# An antibody Fv against a YgiT-type zinc finger protein

A tryptophan on a helix is the landmark of this site on a bacterial YgiT-type zinc finger domain-containing protein. Every structure here is a model, and every verdict on binding is predicted from it rather than measured.

Target: MTCDLCGSPVKEQMVTYTIQLGDKLVVVEHVPAKVCIQCGERLYSPDTVERLQKTVWEQRSPARMLQTPVFDFAAK

Starting Fv: VH: QVQLVQSGAEVKKPGASVKVSCKASGYTFTVYAINWVRQAPGQGLEWMGDIMPGDDSTQYDKKFQGRVTMTRDTSISTAYMELSRLRSDDTAVYYCARRFFLDRRLYGFDVWGQGTTVTVSS VL: DIQMTQSPSFLSASVGDRVTITCRASQGIRRYLAWYQQKPEKAPKRLIYAASSLESGVPSRFSGSGSGTEFTLTISSLQPEDFATYYCQQSYNTPYTFGQGTKLEIK

Here is the predicted structure of the unmutated complex.
């Protein structure tokens, strides 16, 4: 399998998935994916996406909480 | 088992409205988008629009804008598609289908309802 | 809107034949392409997602390839149960358009 952006090989590896839902950032670690070795483009299996969706929407029992700085581009 | 079960066939006159229901079971309804696709007799598949999880935002094909309304009731795991001002060329089988919310471009529609036949005749 | 053009629209073939169906997009859609099989009076069934990834439970005689604007569905050894209409669909941008379909009949 090759990347459709750059044609480079892909490899299977664990990745960190991050998504913003409204005002919240949700981080899911150790997600299996096929990843392009050149540009980083990712493909998840349907089973993986189903689990990601449940994890991201339910947000039950997080492993830990992260503090993330927020900057306002318009601030002086 | 994951399934989408649609309401029964409808016969309508031109100018009327139809509301098709799509009841989900076997999965977490609230985290998937629901798409609507129709197929006129002997014709191909035509995407009509979708409703997204979370804020219930919708996107409609321009062809149906102003005539179609897609809604859902998460308390009963049911999506609805209402088409108004029906014409004879709205005669078709109407399908609901689910799609992932996350990385939604990659996967197409994995589970489809059985279809609802709507016949519009004078 | 992105136009999806399938060829051929109609295909007649024998059991055991290798069958190829092509799908062309009017603009680049990367790999955001799915293939569906539809039997008479049934809902479509997804065979392939992301242009080339085979759905679980779909026989390995089905394969997909391509990216950008040109895509191919191949059945390596046609079986009697493969009589159906096949559709491609782009999932890159709304409206998520389908090809016009390819009706596959067995001689």
């Amino acid at each position: 399998m090759t990347c459709d952006l750059c044609g480079s090989p892909v490899k299977e590896q664990m990745v960190t998935y991050t998504i913003q839902l409204g005002d919240k950032l949700v981080v899911v670690e150790h997600v299996p994916a096929k990843v392009c070795i050149q540009c980083g483009e990712r493909l998840y299996s349907p089973d993986t996406v189903e689990r990601l969706q449940k994890t991201v929407w339910e947000q039950r029992s997080p492993a830990r909480m992260l503090q993330t700085p927020v900057f306002d581009f318009a601030a002086k | 088992q994951v399934q989408l079960v649609q309401s029964g066939a409808e016969v309508k006159k031109p100018g009327a409205s139809v509301k098709v229901s799509c009841k989900a079971s076997g999965y977490t309804f609230t985290v998937y988008a629901i798409n609507w696709v129709r197929q006129a007799p002997g014709q191909g598949l035509e995407w009509m629009g979708d409703i997204m999880p979370g804020d219930d935002s919708t996107q409609y094909d321009k062809k149906f804008q102003g005539r179609v309304t897609m809604t859902r009731d998460t308390s009963i795991s049911t999506a609805y598609m209402e088409l108004s001002r029906l014409r004879s060329d709205d005669t078709a089988v109407y399908y609901c289908a689910r799609r992932f919310f996350l990385d939604r471009r990659l996967y197409g529609f994995d589970v489809w309802g059985q279809g609802t036949t709507v016949t519009v005749s004078s | 809107d992105i136009q999806m053009t399938q060829s051929p629209s109609f295909l007649s073939a024998s059991v055991g034949d290798r069958v190829t169906i092509t799908c062309r997009a009017s603009q680049g859609i990367r790999r955001y392409l799915a293939w569906y099989q539809q039997k008479p009076e049934k809902a479509p069934k997804r065979l392939i997602y992301a242009a080339s990834s085979l759905e679980s439970g779909v026989p390995s005689r089905f394969s997909g390839s391509g990216s950008g604007t040109e895509f191919t569905l191949t059945i390596s050894s046609l079986q009697p149960e493969d009589f159906a209409t096949y559709y491609c669909q782009q999932s890159y941008n709304t409206p998520y358009t389908f090809g016009q379909g390819t009706k596959l009949e067995i001689k």

Binder residues are tagged HC (heavy chain) or LC (light chain) and numbered sequentially along each chain. Untagged residues belong to the target.

## LC Y49E

Q: LC Y49, a framework residue, rests against P46. Is the LC Y49E design predicted to hold the target as well as the start?

A: No, less well, and it finds no reliable pose. Glutamate is probably a poor substitute for an aromatic ring against proline.

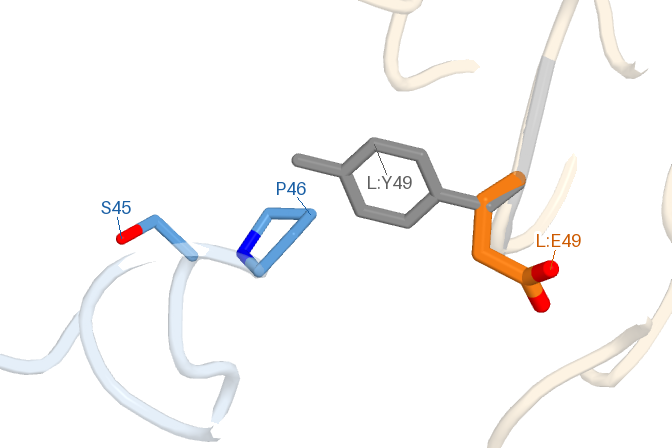
LC Y49E is overlaid on the earlier pose near S45 and P46, with the old side chain gray, the new orange and the target's residues blue. Here and below, any dashes link polar atoms that lie close in one sampled model; the discussion ignores those that don't recur across predictions.

## HC L102E

Q: HC L102, in CDR-H3, contacts Y17, L52 and Q53, and its backbone hydrogen-bonds to Q53. Would HC L102E change predicted binding?

A: Yes, it weakens, and the placement becomes uncertain. A charge likely sits badly among these largely nonpolar neighbors.

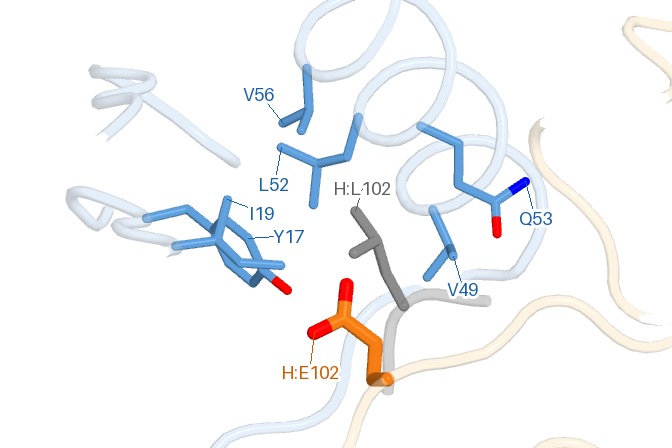
HC L102E is overlaid on the earlier pose beside Y17, L52 and Q53.

## HC D103G, LC R30N and LC Y49N

Q: HC D103 touches Y44 and LC Y49 touches P46, while LC R30 meets L5 and forms salt bridges with D4 and E41. Do HC D103G, LC R30N and LC Y49N strengthen predicted binding?

A: No, it gets weaker. No dependable complex emerges, and the blame cannot be divided among the mutations.

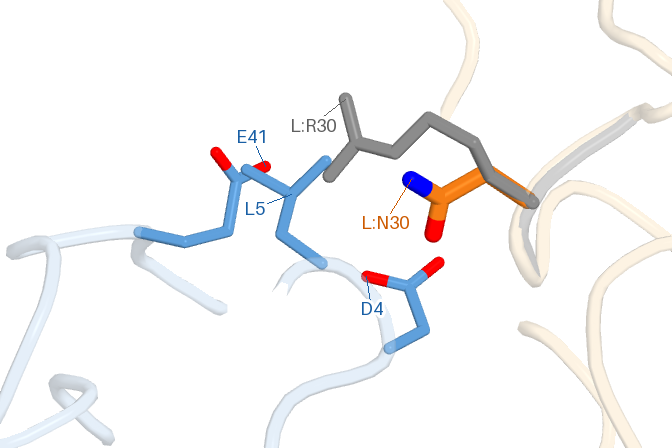
LC R30N is overlaid on the earlier pose near D4, L5 and E41.

## HC F100L

Q: HC F100, in CDR-H3, lies along the helix at P46, V49, E50 and Q53. Is HC F100L expected to hold on as well?

A: No, less well, with no settled pose. Leucine is hydrophobic too, but may lack the breadth to cover this surface.

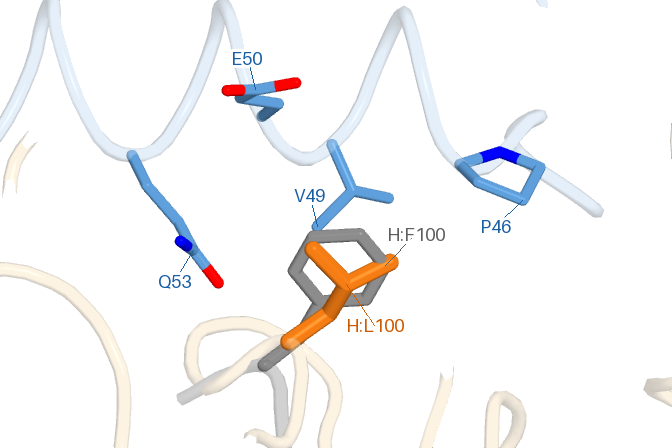
HC F100L is shown with P46, V49, E50 and Q53.

## HC F100I

Q: Would HC F100I, replacing the same ring on the helix, alter predicted binding?

A: Yes, it weakens, and the model cannot place the binder reliably. Moving the branch point apparently does not make up for the ring.

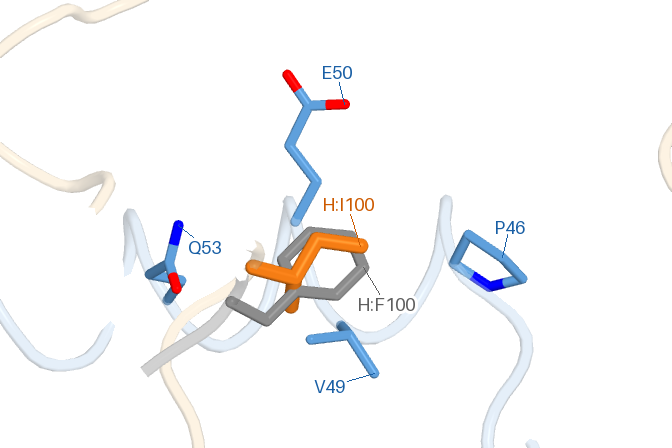
HC F100I is shown with P46, V49, E50 and Q53.

## HC F100I, HC D103W and LC S52G

Q: HC F100 covers the helix, HC D103 meets Y44, and LC S52 has no consistent partner. Do HC F100I, HC D103W and LC S52G strengthen modeled binding?

A: No, it gets weaker, and the contacts are unresolved. HC F100I hurts on its own and may be explanation enough.

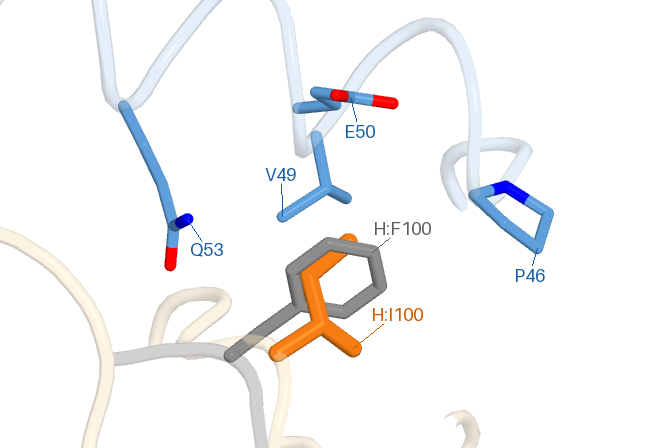
HC F100I is overlaid on the earlier pose against P46, V49, E50 and Q53.

## HC V31L, HC D56G and HC F100A

Q: HC V31, in CDR-H1, touches Q53 and W57, HC D56 makes no lasting contact, and HC F100 lies on the helix. With HC V31L, HC D56G and HC F100A, is the predicted hold as good?

A: No, it is poorer, with no trustworthy pose. Losing the ring is again a suspect, though this design does not isolate it.

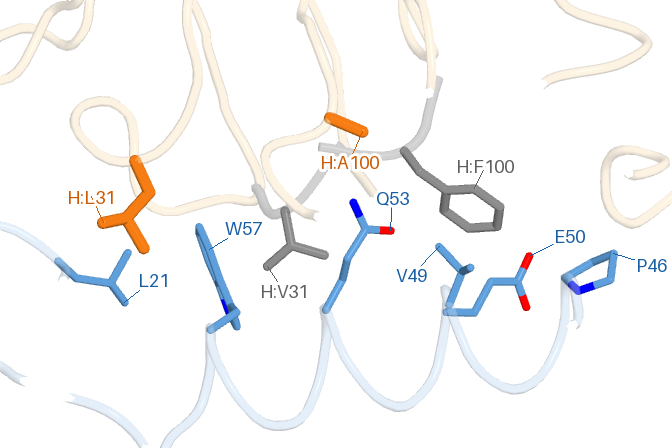
HC F100A and HC V31L are shown with P46, V49, Q53 and W57.

## HC L102G

Q: Would HC L102G, removing the side chain that meets Y17, L52 and Q53, affect computed binding?

A: Yes, it weakens, and the pose is in doubt. Glycine probably sacrifices packing and loosens the loop.

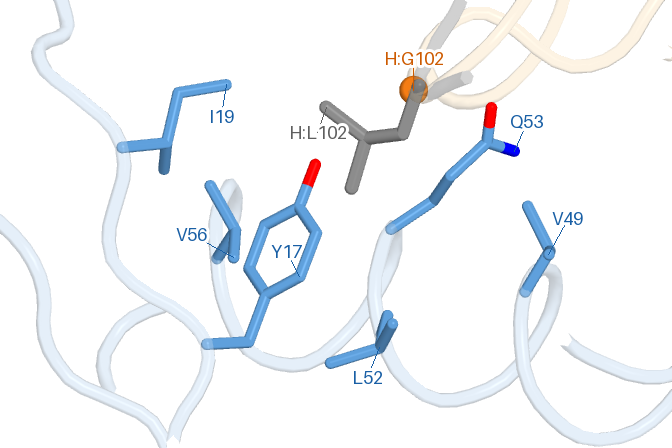
HC L102G is overlaid on the earlier pose beside Y17, L52 and Q53.

## HC D103E

Q: The start is still the best design so far, and its HC D103, in CDR-H3, leans on Y44. Does HC D103E strengthen predicted binding?

A: Yes, it does. Glutamate keeps Y44, adds packing against Y17 and V49, and hydrogen-bonds to Y17. The extra methylene seems to give the same charge a better reach. This mutation is carried forward.

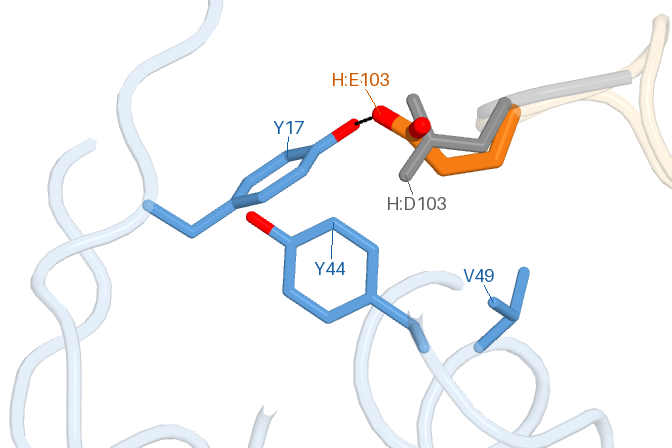
HC D103E is shown with Y17, Y44 and V49.

## HC L106Y

Q: In that design, HC L106 of CDR-H3 only grazes L43. Is HC L106Y predicted to hold on as well?

A: Yes, and far better. Tyrosine lies against L43 and hydrogen-bonds to E41 and the R42 backbone. LC A50 also gains L43, while HC E103 loses V49. A ring tipped with a hydroxyl likely suits this strand, which offers both nonpolar and polar partners. The mutation is kept.

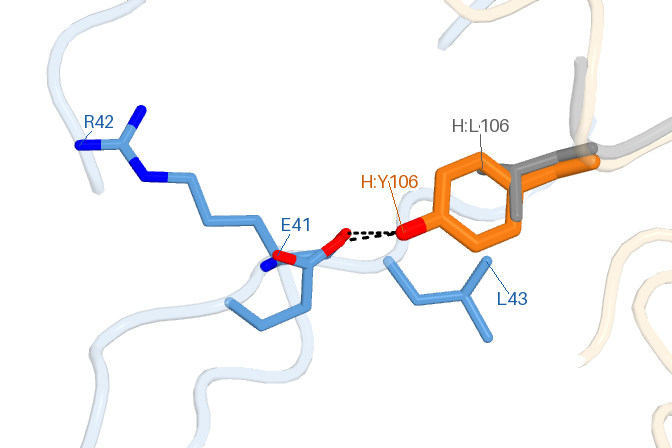
HC L106Y is shown with E41, R42 and L43.

## HC L102V

Q: HC L102 still sits against Y17, L52 and Q53. Would HC L102V be expected to bind differently from the best design so far?

A: Yes, more weakly, so leucine stays. Valine keeps those partners and adds V49, while Q53 loses HC F100 and gains HC Y32. These contacts do not clearly explain the drop.

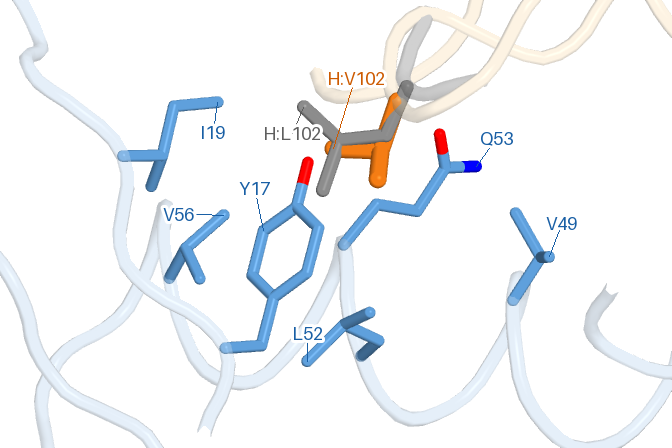
HC L102V is shown with Y17, V49, L52 and Q53.

## HC T30A, HC V31I and LC R30S

Q: HC T30 brushes W57, and HC V31 rests on W57 with its backbone bonded to Q53. LC R30 pairs with D4 and E41 and touches L5. Do HC T30A, HC V31I and LC R30S strengthen predicted binding?

A: Yes, and all three are carried forward. HC I31 loses the backbone bond but spans Q53, K54 and W57, while HC A30 still brushes W57. LC S30 gives up the salt bridges and only skims L5, yet LC S52 now hydrogen-bonds to D4, and LC S67 to its backbone. Broader helix packing or the new bonds may help, but no single mutation can take the credit.

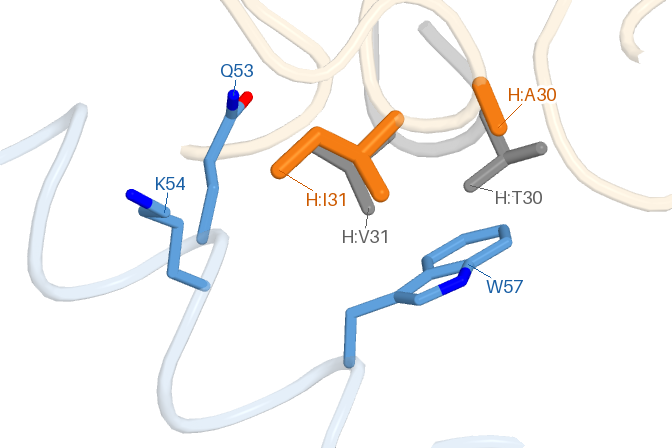
HC V31I and HC T30A are shown with Q53, K54 and W57.

## HC A30L, HC F100L and LC S53N

Q: HC A30 grazes W57, LC S53 grazes L43, and HC F100 covers the helix. With HC A30L, HC F100L and LC S53N, does the modeled hold match the best design so far?

A: No, it is weaker, and none is kept. HC L100 misses Q53, HC L102 loses a contact with V56, and the other new side chains touch only lightly. Hydrogen bonds from HC Y32 to E50 and LC R31 to the R42 backbone apparently cannot compensate. Ring loss is the likeliest cause, given HC F100L alone.

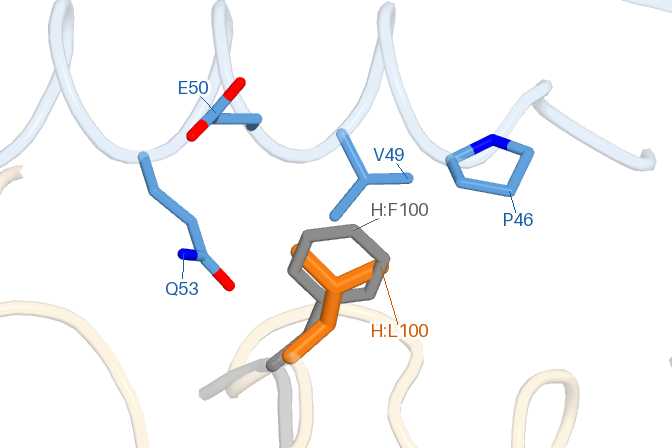
HC F100L is shown with P46, V49, E50 and Q53.

## HC G54D, HC L102F and LC S53K

Q: HC G54 skims W57, LC S53 skims L43, and HC L102 contacts Y17, L52, Q53 and V56. Would HC G54D, HC L102F and LC S53K change predicted binding?

A: Yes, it weakens, so they are set aside. HC F102 adds I19, L21 and W57, and LC K53 meets L43 and forms a salt bridge with D4. However, LC A50 loses L43 and LC S67 loses D4. The bulkier residues may shift the fit, though the cause is not isolated.

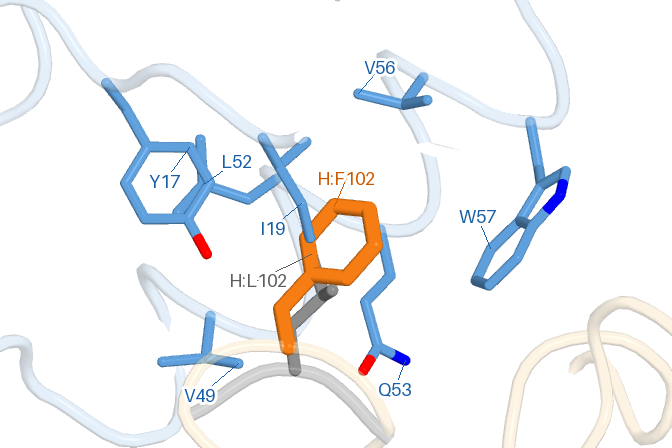
HC L102F is shown with Y17, I19, L52, Q53, V56 and W57.

## HC A30G

Q: HC A30 scarcely reaches W57. Does HC A30G strengthen predicted binding?

A: No, it stays about the same, and alanine remains. Glycine is just as marginal against W57, suggesting that this position contributes little. Elsewhere, LC R31 picks up L5.

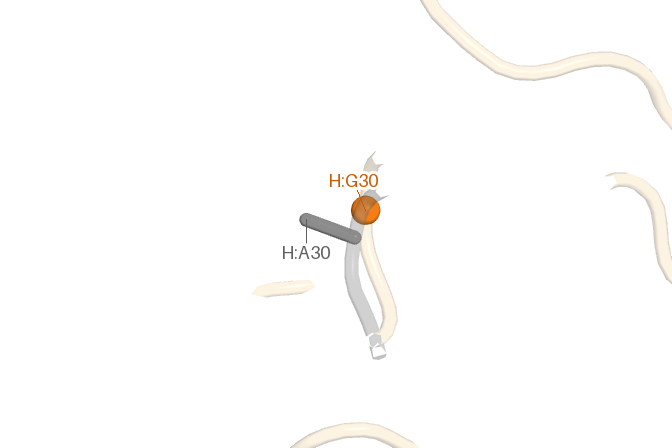
HC A30G is shown with no target residue close enough to draw.

## What the target asks of a binder

The best design overall combines HC T30A, HC V31I, HC D103E, HC L106Y and LC R30S. It is predicted to bind far better than the start, with a confidently modeled interface.

Final Fv: VH: QVQLVQSGAEVKKPGASVKVSCKASGYTFAIYAINWVRQAPGQGLEWMGDIMPGDDSTQYDKKFQGRVTMTRDTSISTAYMELSRLRSDDTAVYYCARRFFLERRYYGFDVWGQGTTVTVSS VL: DIQMTQSPSFLSASVGDRVTITCRASQGISRYLAWYQQKPEKAPKRLIYAASSLESGVPSRFSGSGSGTEFTLTISSLQPEDFATYYCQQSYNTPYTFGQGTKLEIK

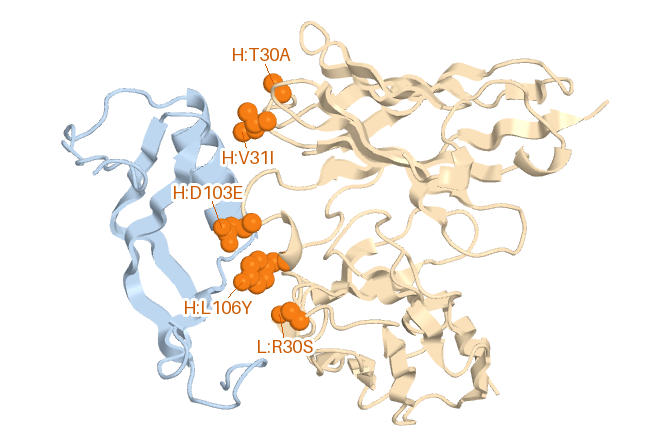
The final complex shows the target pale blue and the binder pale orange, with side chains that differ from the start as orange spheres.

The predictions favor an interface carried by CDR-H3. They prefer an aromatic HC F100 on the helix, a medium-sized hydrophobic HC L102 beside Y17 and L52, and HC E103 long enough to bond with Y17. HC Y106, the clearest gain, supplies both packing and hydrogen bonds along E41 to L43. HC Y107 and the HC F101 backbone also make contacts, but go untested.

Around that core, the favored design places hydrophobic HC I31 against W57, aromatic LC Y49 on P46, and positive LC R31 by D4 and E41. The predictions argue against replacing HC F100 with an aliphatic residue, shrinking or charging HC L102, or making LC Y49 acidic. Extra contacts alone do not guarantee stronger predicted binding.